# Mutating a helical minibinder against rubrerythrin

## The starting design

The starting design is a 92-residue minibinder that lays two helices across a helical face of its target, rubrerythrin from Anaerofustis. All structures and binding outcomes here come from computation rather than experiment.

Target sequence: MEFKNSQTVKNLMSSFVGESGVYQRYSYYAKRANKDGFKYIEDIFNETALNELYHAKRFMFLINKELPGEKIMVDQADYPVFYGTTLENLKSAALGEYEEAYEIYPTFANTAREEGFKEVATYFDLISDVEKFHHKRYDTLAQEVERGYFHREGDCDWICLKCGHHHKGPNPPKVCPICDHSEAYFKPICPSGN

Starting binder sequence: NAGFSEAQEELKFEMLEIFSRGLRRAAEELGDDGDEAYDEIIDRLFELAREMDASASSSDGEERARALVEEMATFVEELLAEQIREHRARNQ

Here is the predicted structure of the unmutated complex.
Amino acid sequence: MEFKNSQTVKNLMSSFVGESGVYQRYSYYAKRANKDGFKYIEDIFNETALNELYHAKRFMFLINKELPGEKIMVDQADYPVFYGTTLENLKSAALGEYEEAYEIYPTFANTAREEGFKEVATYFDLISDVEKFHHKRYDTLAQEVERGYFHREGDCDWICLKCGHHHKGPNPPKVCPICDHSEAYFKPICPSGN
Amino acid sequence: NAGFSEAQEELKFEMLEIFSRGLRRAAEELGDDGDEAYDEIIDRLFELAREMDASASSSDGEERARALVEEMATFVEELLAEQIREHRARNQ
Repeated sequence: MEFKNSQTVKNLMSSFVGESGVYQRYSYYAKRANKDGFKYIEDIFNETALNELYHAKRFMFLINKELPGEKIMVDQADYPVFYGTTLENLKSAALGEYEEAYEIYPTFANTAREEGFKEVATYFDLISDVEKFHHKRYDTLAQEVERGYFHREGDCDWICLKCGHHHKGPNPPKVCPICDHSEAYFKPICPSGN
Repeated sequence: NAGFSEAQEELKFEMLEIFSRGLRRAAEELGDDGDEAYDEIIDRLFELAREMDASASSSDGEERARALVEEMATFVEELLAEQIREHRARNQ
């Protein structure tokens, strides 16, 4: 099948637009996490947003390689719109990553194989694997926030993200004794689900 | 997915964590100069993830997966150490 007439080129364009939107949403979620007192979660949203930026670049460059300067019509595509509290944002992000990992990108990979674009299919398969990792991480953080992010039932090692101070206990210090940053700057280094 | 054991799935996630932290470090240390590092890290991830998938059903698949995780970690560390040093020298 000719690439310019394929469903695959439409799927690549839809994915470029979608990942670009995810970059923006996760940037907003990062700022909300900082405001809500979760510095580590802010860092994770920003880190994940950067991943999505480079996914979007790959999708656009796959189109540009064959069709530079063309306009690609995207019909029958939807994109999530959501902004709330950090917990709500984590749940929304986890759901979106799950859909990309297990539904959207595997479907696009299959379509690309059926249309004869094996390289594109490989990119969709590999990016879906990255989205599985994103889903697991957001889902874990959502559960931790829901249970009370800064409390564990037993001793946990807490590290200050600013200065590296280690604190052992069920909670981080209210204020880091080294650099005076608040509990918002502490990350647990114990298994999730404590 | 492709016939992975639970241990192999965990190793694949570890590789992806190394990748994601590597991209974050490139952004923090290299800023706009980091685009080439990002591309190299992503390309290496795709190569190693494909090799891990290809060996998933072999009798040594878990051992191979561990080796591939170590290759990813070494690649990211060596790439960034070199590029950060060069970046700092240019932008002192």

On the binder's first helix, Phe13 and Leu16 meet target Phe133, while Ser20 hydrogen-bonds to target Glu47 and Asn51. On its second, Tyr38 and Ile42 rest against target Tyr54, and Phe46 against target Tyr123 and Leu126.

Every mutation is in the binder, and each mutant is compared with its parent, the best design so far.

## Phe19 to Tyr

Problem: Is the Phe19 to Tyr mutant worse at binding than the parent?

Solution: No, it is predicted to be far better, and becomes the parent. Phe19 only grazes target Asn51 and Val130. Tyrosine's added hydroxyl hydrogen-bonds to target His55, probably anchoring an otherwise underused ring.

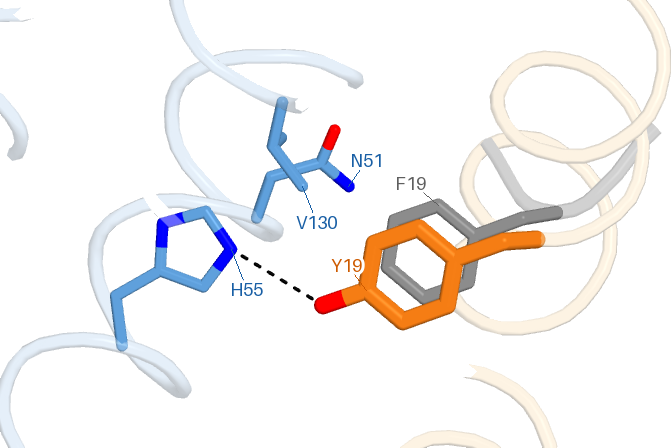
Phe19 to Tyr, with the old side chain gray, the new one orange, and target Asn51, His55 and Val130 blue. Here and below, any dashes link polar atoms that lie close in one sampled model; some don't hold up in repeat predictions, and the text doesn't count them.

## Ile42 to Leu

Problem: Does Ile42 to Leu affect binding?

Solution: It doesn't appear to in the predictions, so the parent stays. Leucine keeps isoleucine's contact with target Arg58 but loses Tyr54, while binder Arg50 gains target Leu126. Reshaping an aliphatic side chain of the same size seems merely to trade contacts.

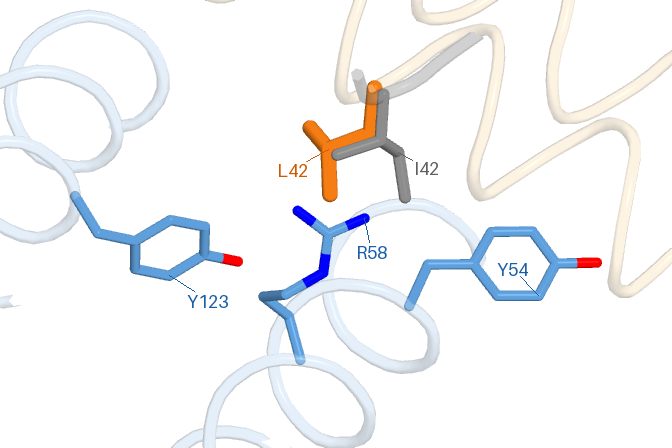
Ile42 to Leu beside target Tyr54, Arg58 and Tyr123.

## Ser20 to Tyr

Problem: Would dropping Ser20 to Tyr from the panel mean missing a better binder?

Solution: No, drop it; predicted binding declines sharply. Serine fits against target Glu47 and hydrogen-bonds to it and Asn51. A bulky ring may lack room there, though the mutant cannot be placed reliably enough to tell.

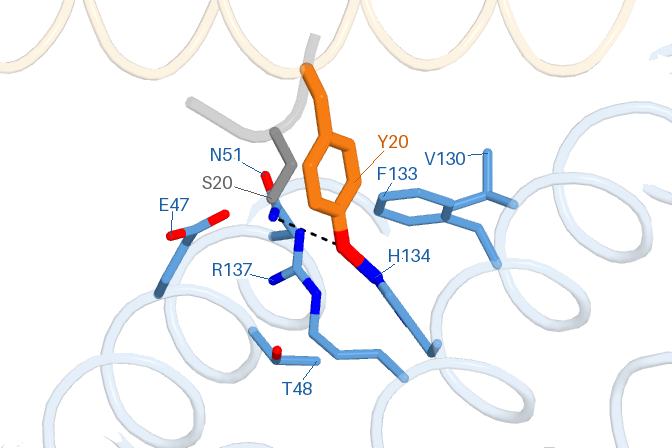
Ser20 to Tyr among target Glu47, Asn51, Phe133 and Arg137.

## Phe13 to Met

Problem: What is the expected effect of Phe13 to Met?

Solution: It is expected to diminish binding greatly, so Phe13 stays. Its ring lies against target Lys132, Phe133 and Lys136. The mutant's placement is uncertain, but flexible methionine plausibly suits this aromatic ring and these lysine stems less well than a flat surface does.

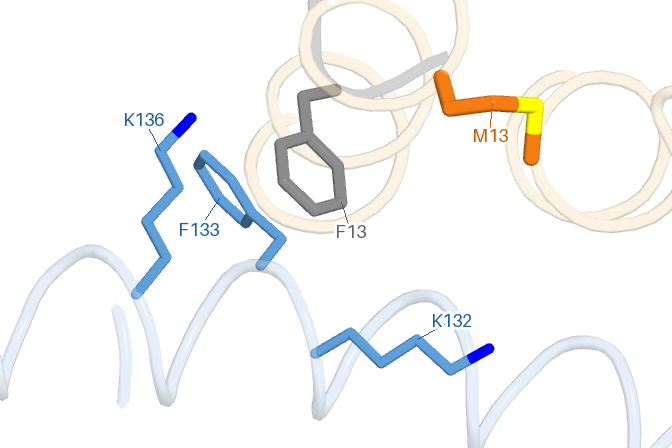
Phe13 to Met, overlaid on the parent's pose, with target Lys132, Phe133 and Lys136.

## Asp43 to Thr and Arg50 to Glu

Problem: Do Asp43 to Thr and Arg50 to Glu strengthen the binder's hold?

Solution: No, modelled binding gets much weaker, and neither is kept. In the parent, binder Asp43 forms a salt bridge with target Arg58, and binder Arg50 touches target Thr122. One mutation removes a charge and the other reverses one. The resulting arrangement is uncertain, and their effects cannot be separated.

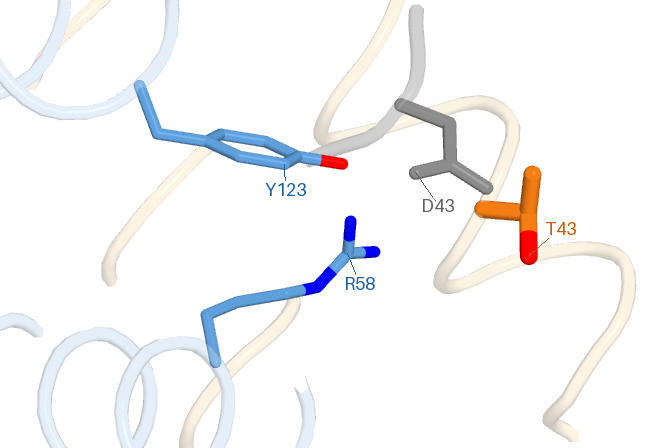
Asp43 to Thr, overlaid on the parent's pose, with target Arg58 and Tyr123.

## Ile42 to Phe

Problem: Is the Ile42 to Phe mutant a worse binder than the parent?

Solution: No, it is predicted to be better, and is carried forward. Isoleucine reaches target Tyr54 and Arg58; phenylalanine also reaches Tyr123, Leu126 and Ile127, apparently filling a largely hydrophobic pocket. Binder Asp35 gains a salt bridge to target Lys57, and binder Leu45 settles against target Leu126.

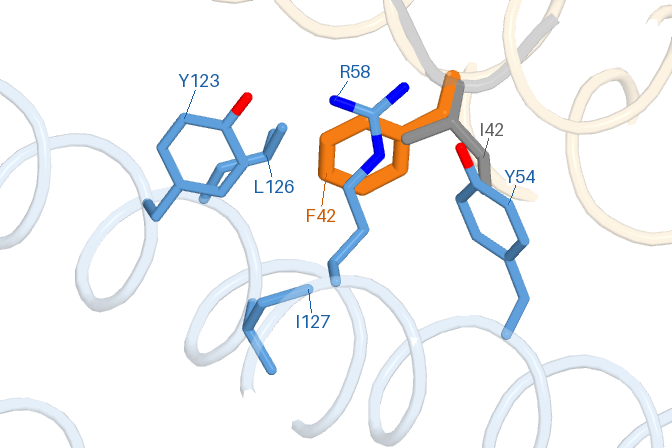
Ile42 to Phe among target Tyr54, Arg58, Tyr123, Leu126 and Ile127.

## Arg24 to Met and Leu45 to Gly

Problem: Do Arg24 to Met and Leu45 to Gly affect binding?

Solution: They seem to: predicted binding weakens, and the parent stands. Methionine still touches target Glu47 but forfeits arginine's salt bridges to target Asp43 and Glu47. Glycine gives up target Leu126 and may loosen the binder's helix. Either mutation could be responsible.

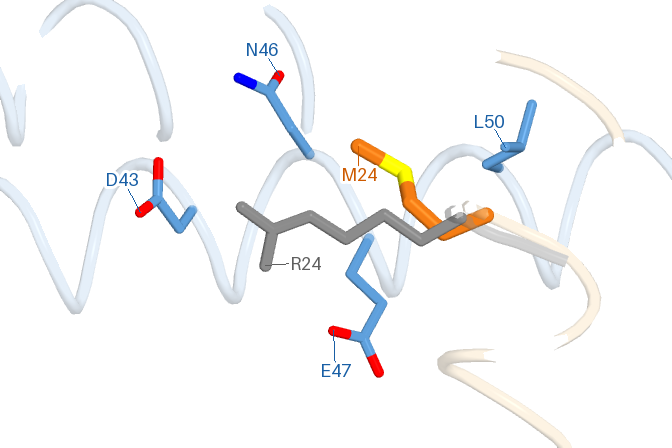
Arg24 to Met near target Asp43, Asn46, Glu47 and Leu50.

## Asp39 to Ala and Phe42 to His

Problem: Would skipping Asp39 to Ala with Phe42 to His mean missing a better binder?

Solution: No, skip it; computed binding falls steeply. Alanine loses aspartate's hydrogen bond to target Tyr54 and salt bridge to Arg58. Smaller, more polar histidine retains only target Tyr123 from the pocket. Both losses may contribute.

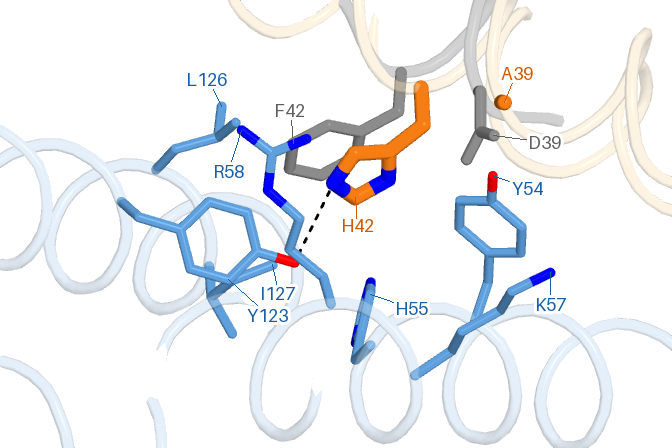
Asp39 to Ala and Phe42 to His with target Tyr54, Arg58 and Tyr123.

## Arg24 to Tyr

Problem: Briefly, what should Arg24 to Tyr do to binding?

Solution: It is expected to enhance binding, and joins the parent. Tyrosine surrenders the salt bridges to target Asp43 and Glu47 but lies across Asn46, Glu47 and Leu50. Binder Ser20, Arg21 and Leu23 also gain contacts, suggesting that closer packing outweighs the lost charge pairs.

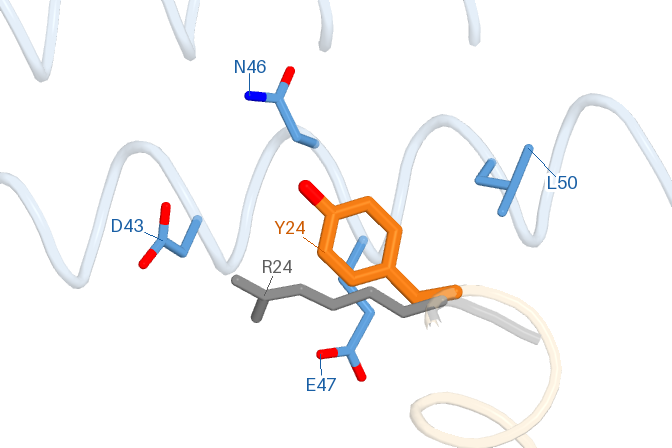
Arg24 to Tyr beside target Asp43, Asn46, Glu47 and Leu50.

## Ala56 to Ser

Problem: Does Ala56 to Ser strengthen the binder's hold?

Solution: No, predicted binding stays roughly level, and alanine remains. Neither side chain at this loop position touches the target consistently, so the hydroxyl presumably has little to offer.

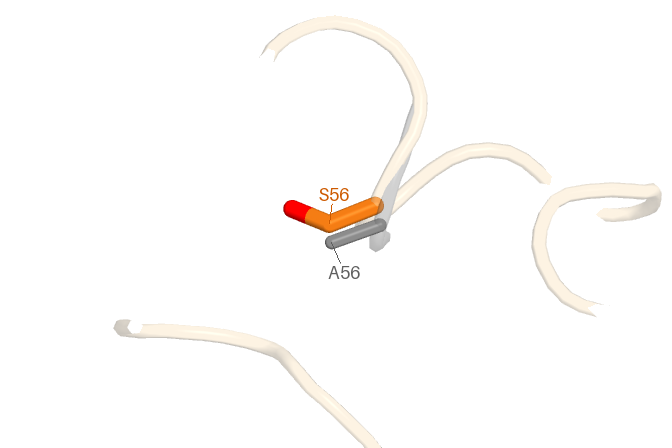
Ala56 to Ser, with no target residue near enough to draw.

## Phe42 to Asn

Problem: Does the Phe42 to Asn mutant bind worse than the parent?

Solution: Yes, far worse by prediction, so it is discarded. Short, polar asparagine touches only target Tyr54, probably leaving the hydrophobic pocket unfilled. Binder Leu16 and Ser20, on the other helix, lose contacts too.

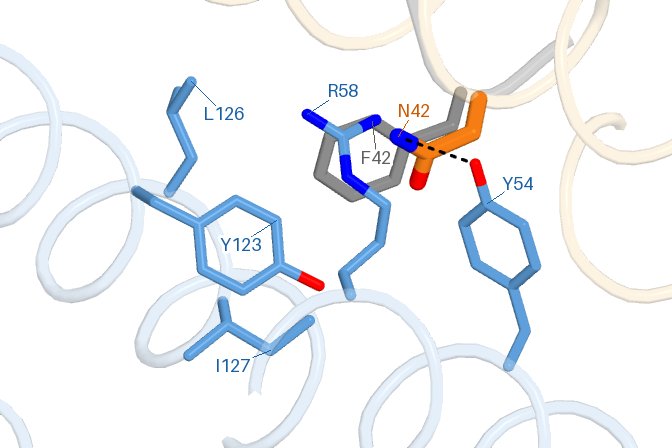
Phe42 to Asn among target Tyr54, Arg58, Tyr123, Leu126 and Ile127.

## Leu45 to Phe

Problem: Does Leu45 to Phe make a difference to binding?

Solution: It seems to: modelled binding weakens, so leucine stays. The ring meets target Val130 instead of Leu126, and contacts rearrange along both helices, with binder Leu23 leaving target Tyr54. The extra bulk may disturb how the binder sits.

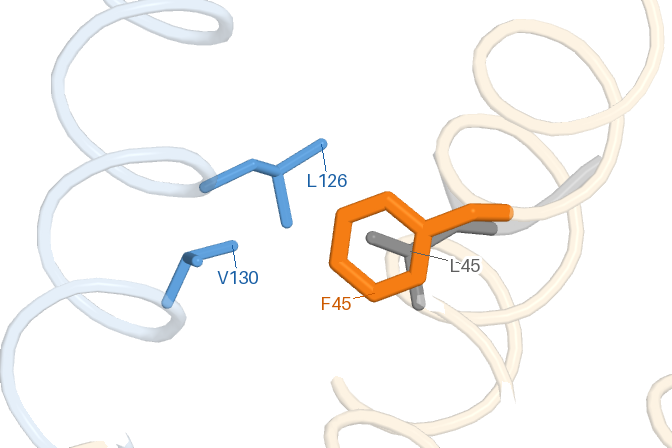
Leu45 to Phe beside target Leu126 and Val130.

## Phe42 to Val and Phe46 to Tyr

Problem: Would leaving out Phe42 to Val with Phe46 to Tyr cost us a better binder?

Solution: No, leave it out; predicted binding is far poorer. Valine reaches only target Arg58, while Tyr46 keeps target Thr122 but loses Tyr123 and Leu126. Reduced hydrophobic coverage is a likely cause, although neither mutation is isolated.

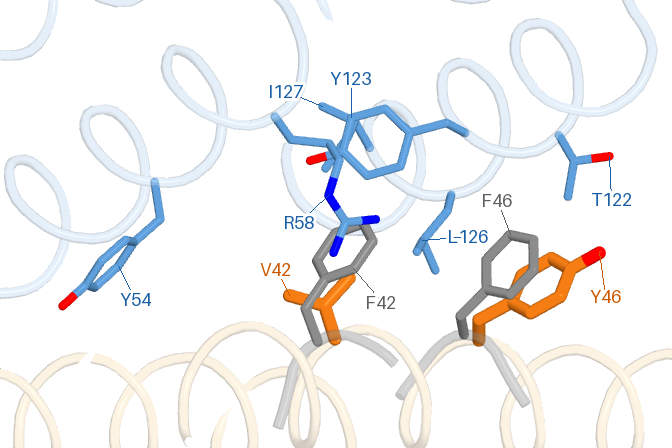
Phe42 to Val and Phe46 to Tyr with target Arg58, Thr122, Tyr123 and Leu126.

## Ser20 to Gly

Problem: What effect is expected from Ser20 to Gly?

Solution: Essentially none is expected, and serine stays. Glycine loses the side-chain hydrogen bonds to target Glu47, Asn51 and Arg137 but keeps the backbone one with Asn51. Considering tyrosine's result here, small size seems more important than serine's hydroxyl.

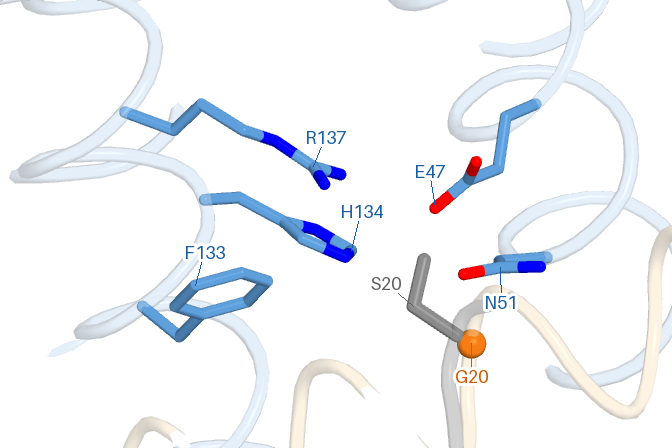
Ser20 to Gly near target Glu47, Asn51 and Arg137.

## Phe42 to Tyr

Problem: Does Phe42 to Tyr tighten the binder's grip?

Solution: No, computed binding gets much weaker, and the parent is retained. The ring loses target Tyr54 and Ile127, and binder Tyr19 loses its hydrogen bond to target His55. The pocket may accommodate a hydroxyl at the ring's tip poorly.

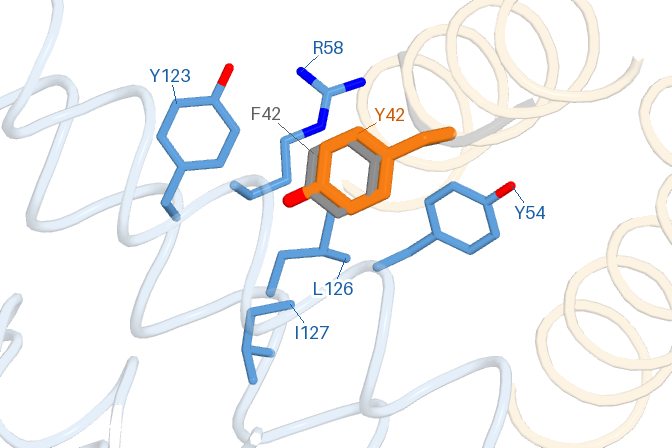
Phe42 to Tyr among target Tyr54, Arg58, Tyr123, Leu126 and Ile127.

## Tyr38 to Lys and Phe42 to Trp

Problem: Is the mutant combining Tyr38 to Lys and Phe42 to Trp worse than the parent?

Solution: No, it is predicted to bind better, and both mutations are kept. Tryptophan covers the same target residues as phenylalanine with a larger, mostly nonpolar surface. Lys38 preserves the packing against target Tyr54 and adds a backbone hydrogen bond to it. Binder Glu10 gains a salt bridge to target Lys136, while binder Asp43 loses its bridge to target Arg58. Neither mutation can be credited alone.

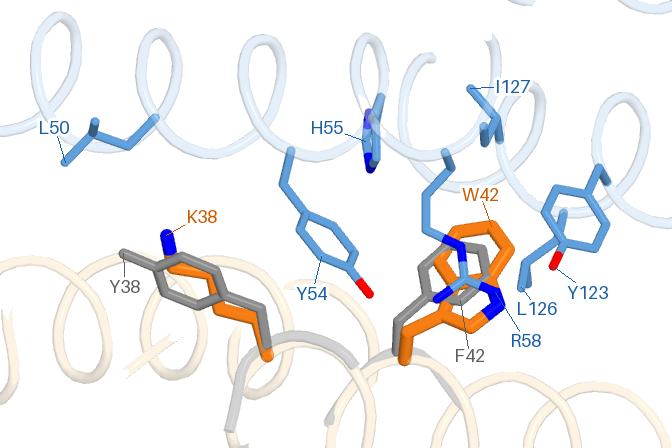
Tyr38 to Lys and Phe42 to Trp with target Tyr54, Arg58, Tyr123, Leu126 and Ile127.

## Phe46 to Trp

Problem: Does Phe46 to Trp alter binding?

Solution: It doesn't appear to in the predictions, so Phe46 stays. Tryptophan keeps target Thr122 and Leu126 and adds Tyr123. The contacts do not explain why this brings no benefit.

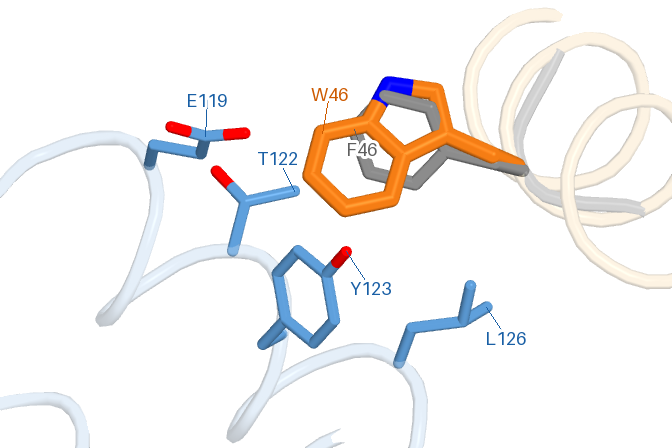
Phe46 to Trp beside target Glu119, Thr122, Tyr123 and Leu126.

## What this target wants from a binder

The best design overall carries Phe19 to Tyr, Arg24 to Tyr, Tyr38 to Lys and Ile42 to Trp. It is predicted to bind far better than the start, with a confidently modelled interface.

Final binder sequence: NAGFSEAQEELKFEMLEIYSRGLYRAAEELGDDGDEAKDEIWDRLFELAREMDASASSSDGEERARALVEEMATFVEELLAEQIREHRARNQ

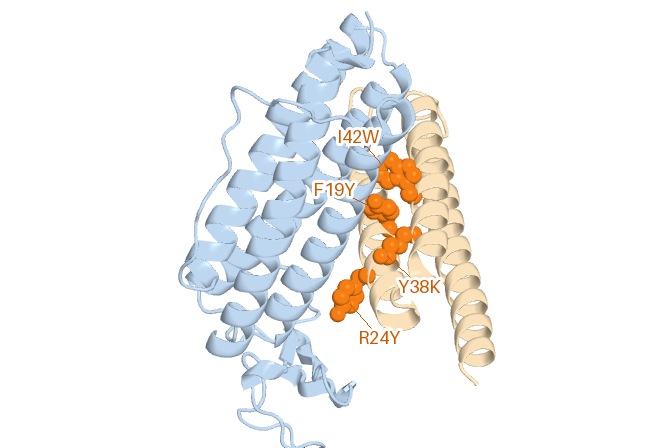
The final complex, with the target pale blue, the binder pale orange and side chains that differ from the start as orange spheres.

On the binder's first helix, the predictions favor Phe13 against target Phe133, Tyr19 hydrogen-bonding to target His55, a small residue at 20, and Tyr24 across target Asn46, Glu47 and Leu50. They disfavor methionine at 13 and a bulky ring at 20.

On the second helix, they favor a large, mostly nonpolar ring, phenylalanine or tryptophan, at 42, spanning target Tyr54, Arg58, Tyr123, Leu126 and Ile127. Beside it, leucine suits binder position 45, and phenylalanine or tryptophan suits 46. They argue against small or polar residues at 42, including tyrosine, and against phenylalanine at 45. Keeping binder Asp39, Asp43 and Arg50 also looks prudent, though that evidence comes only from paired mutations.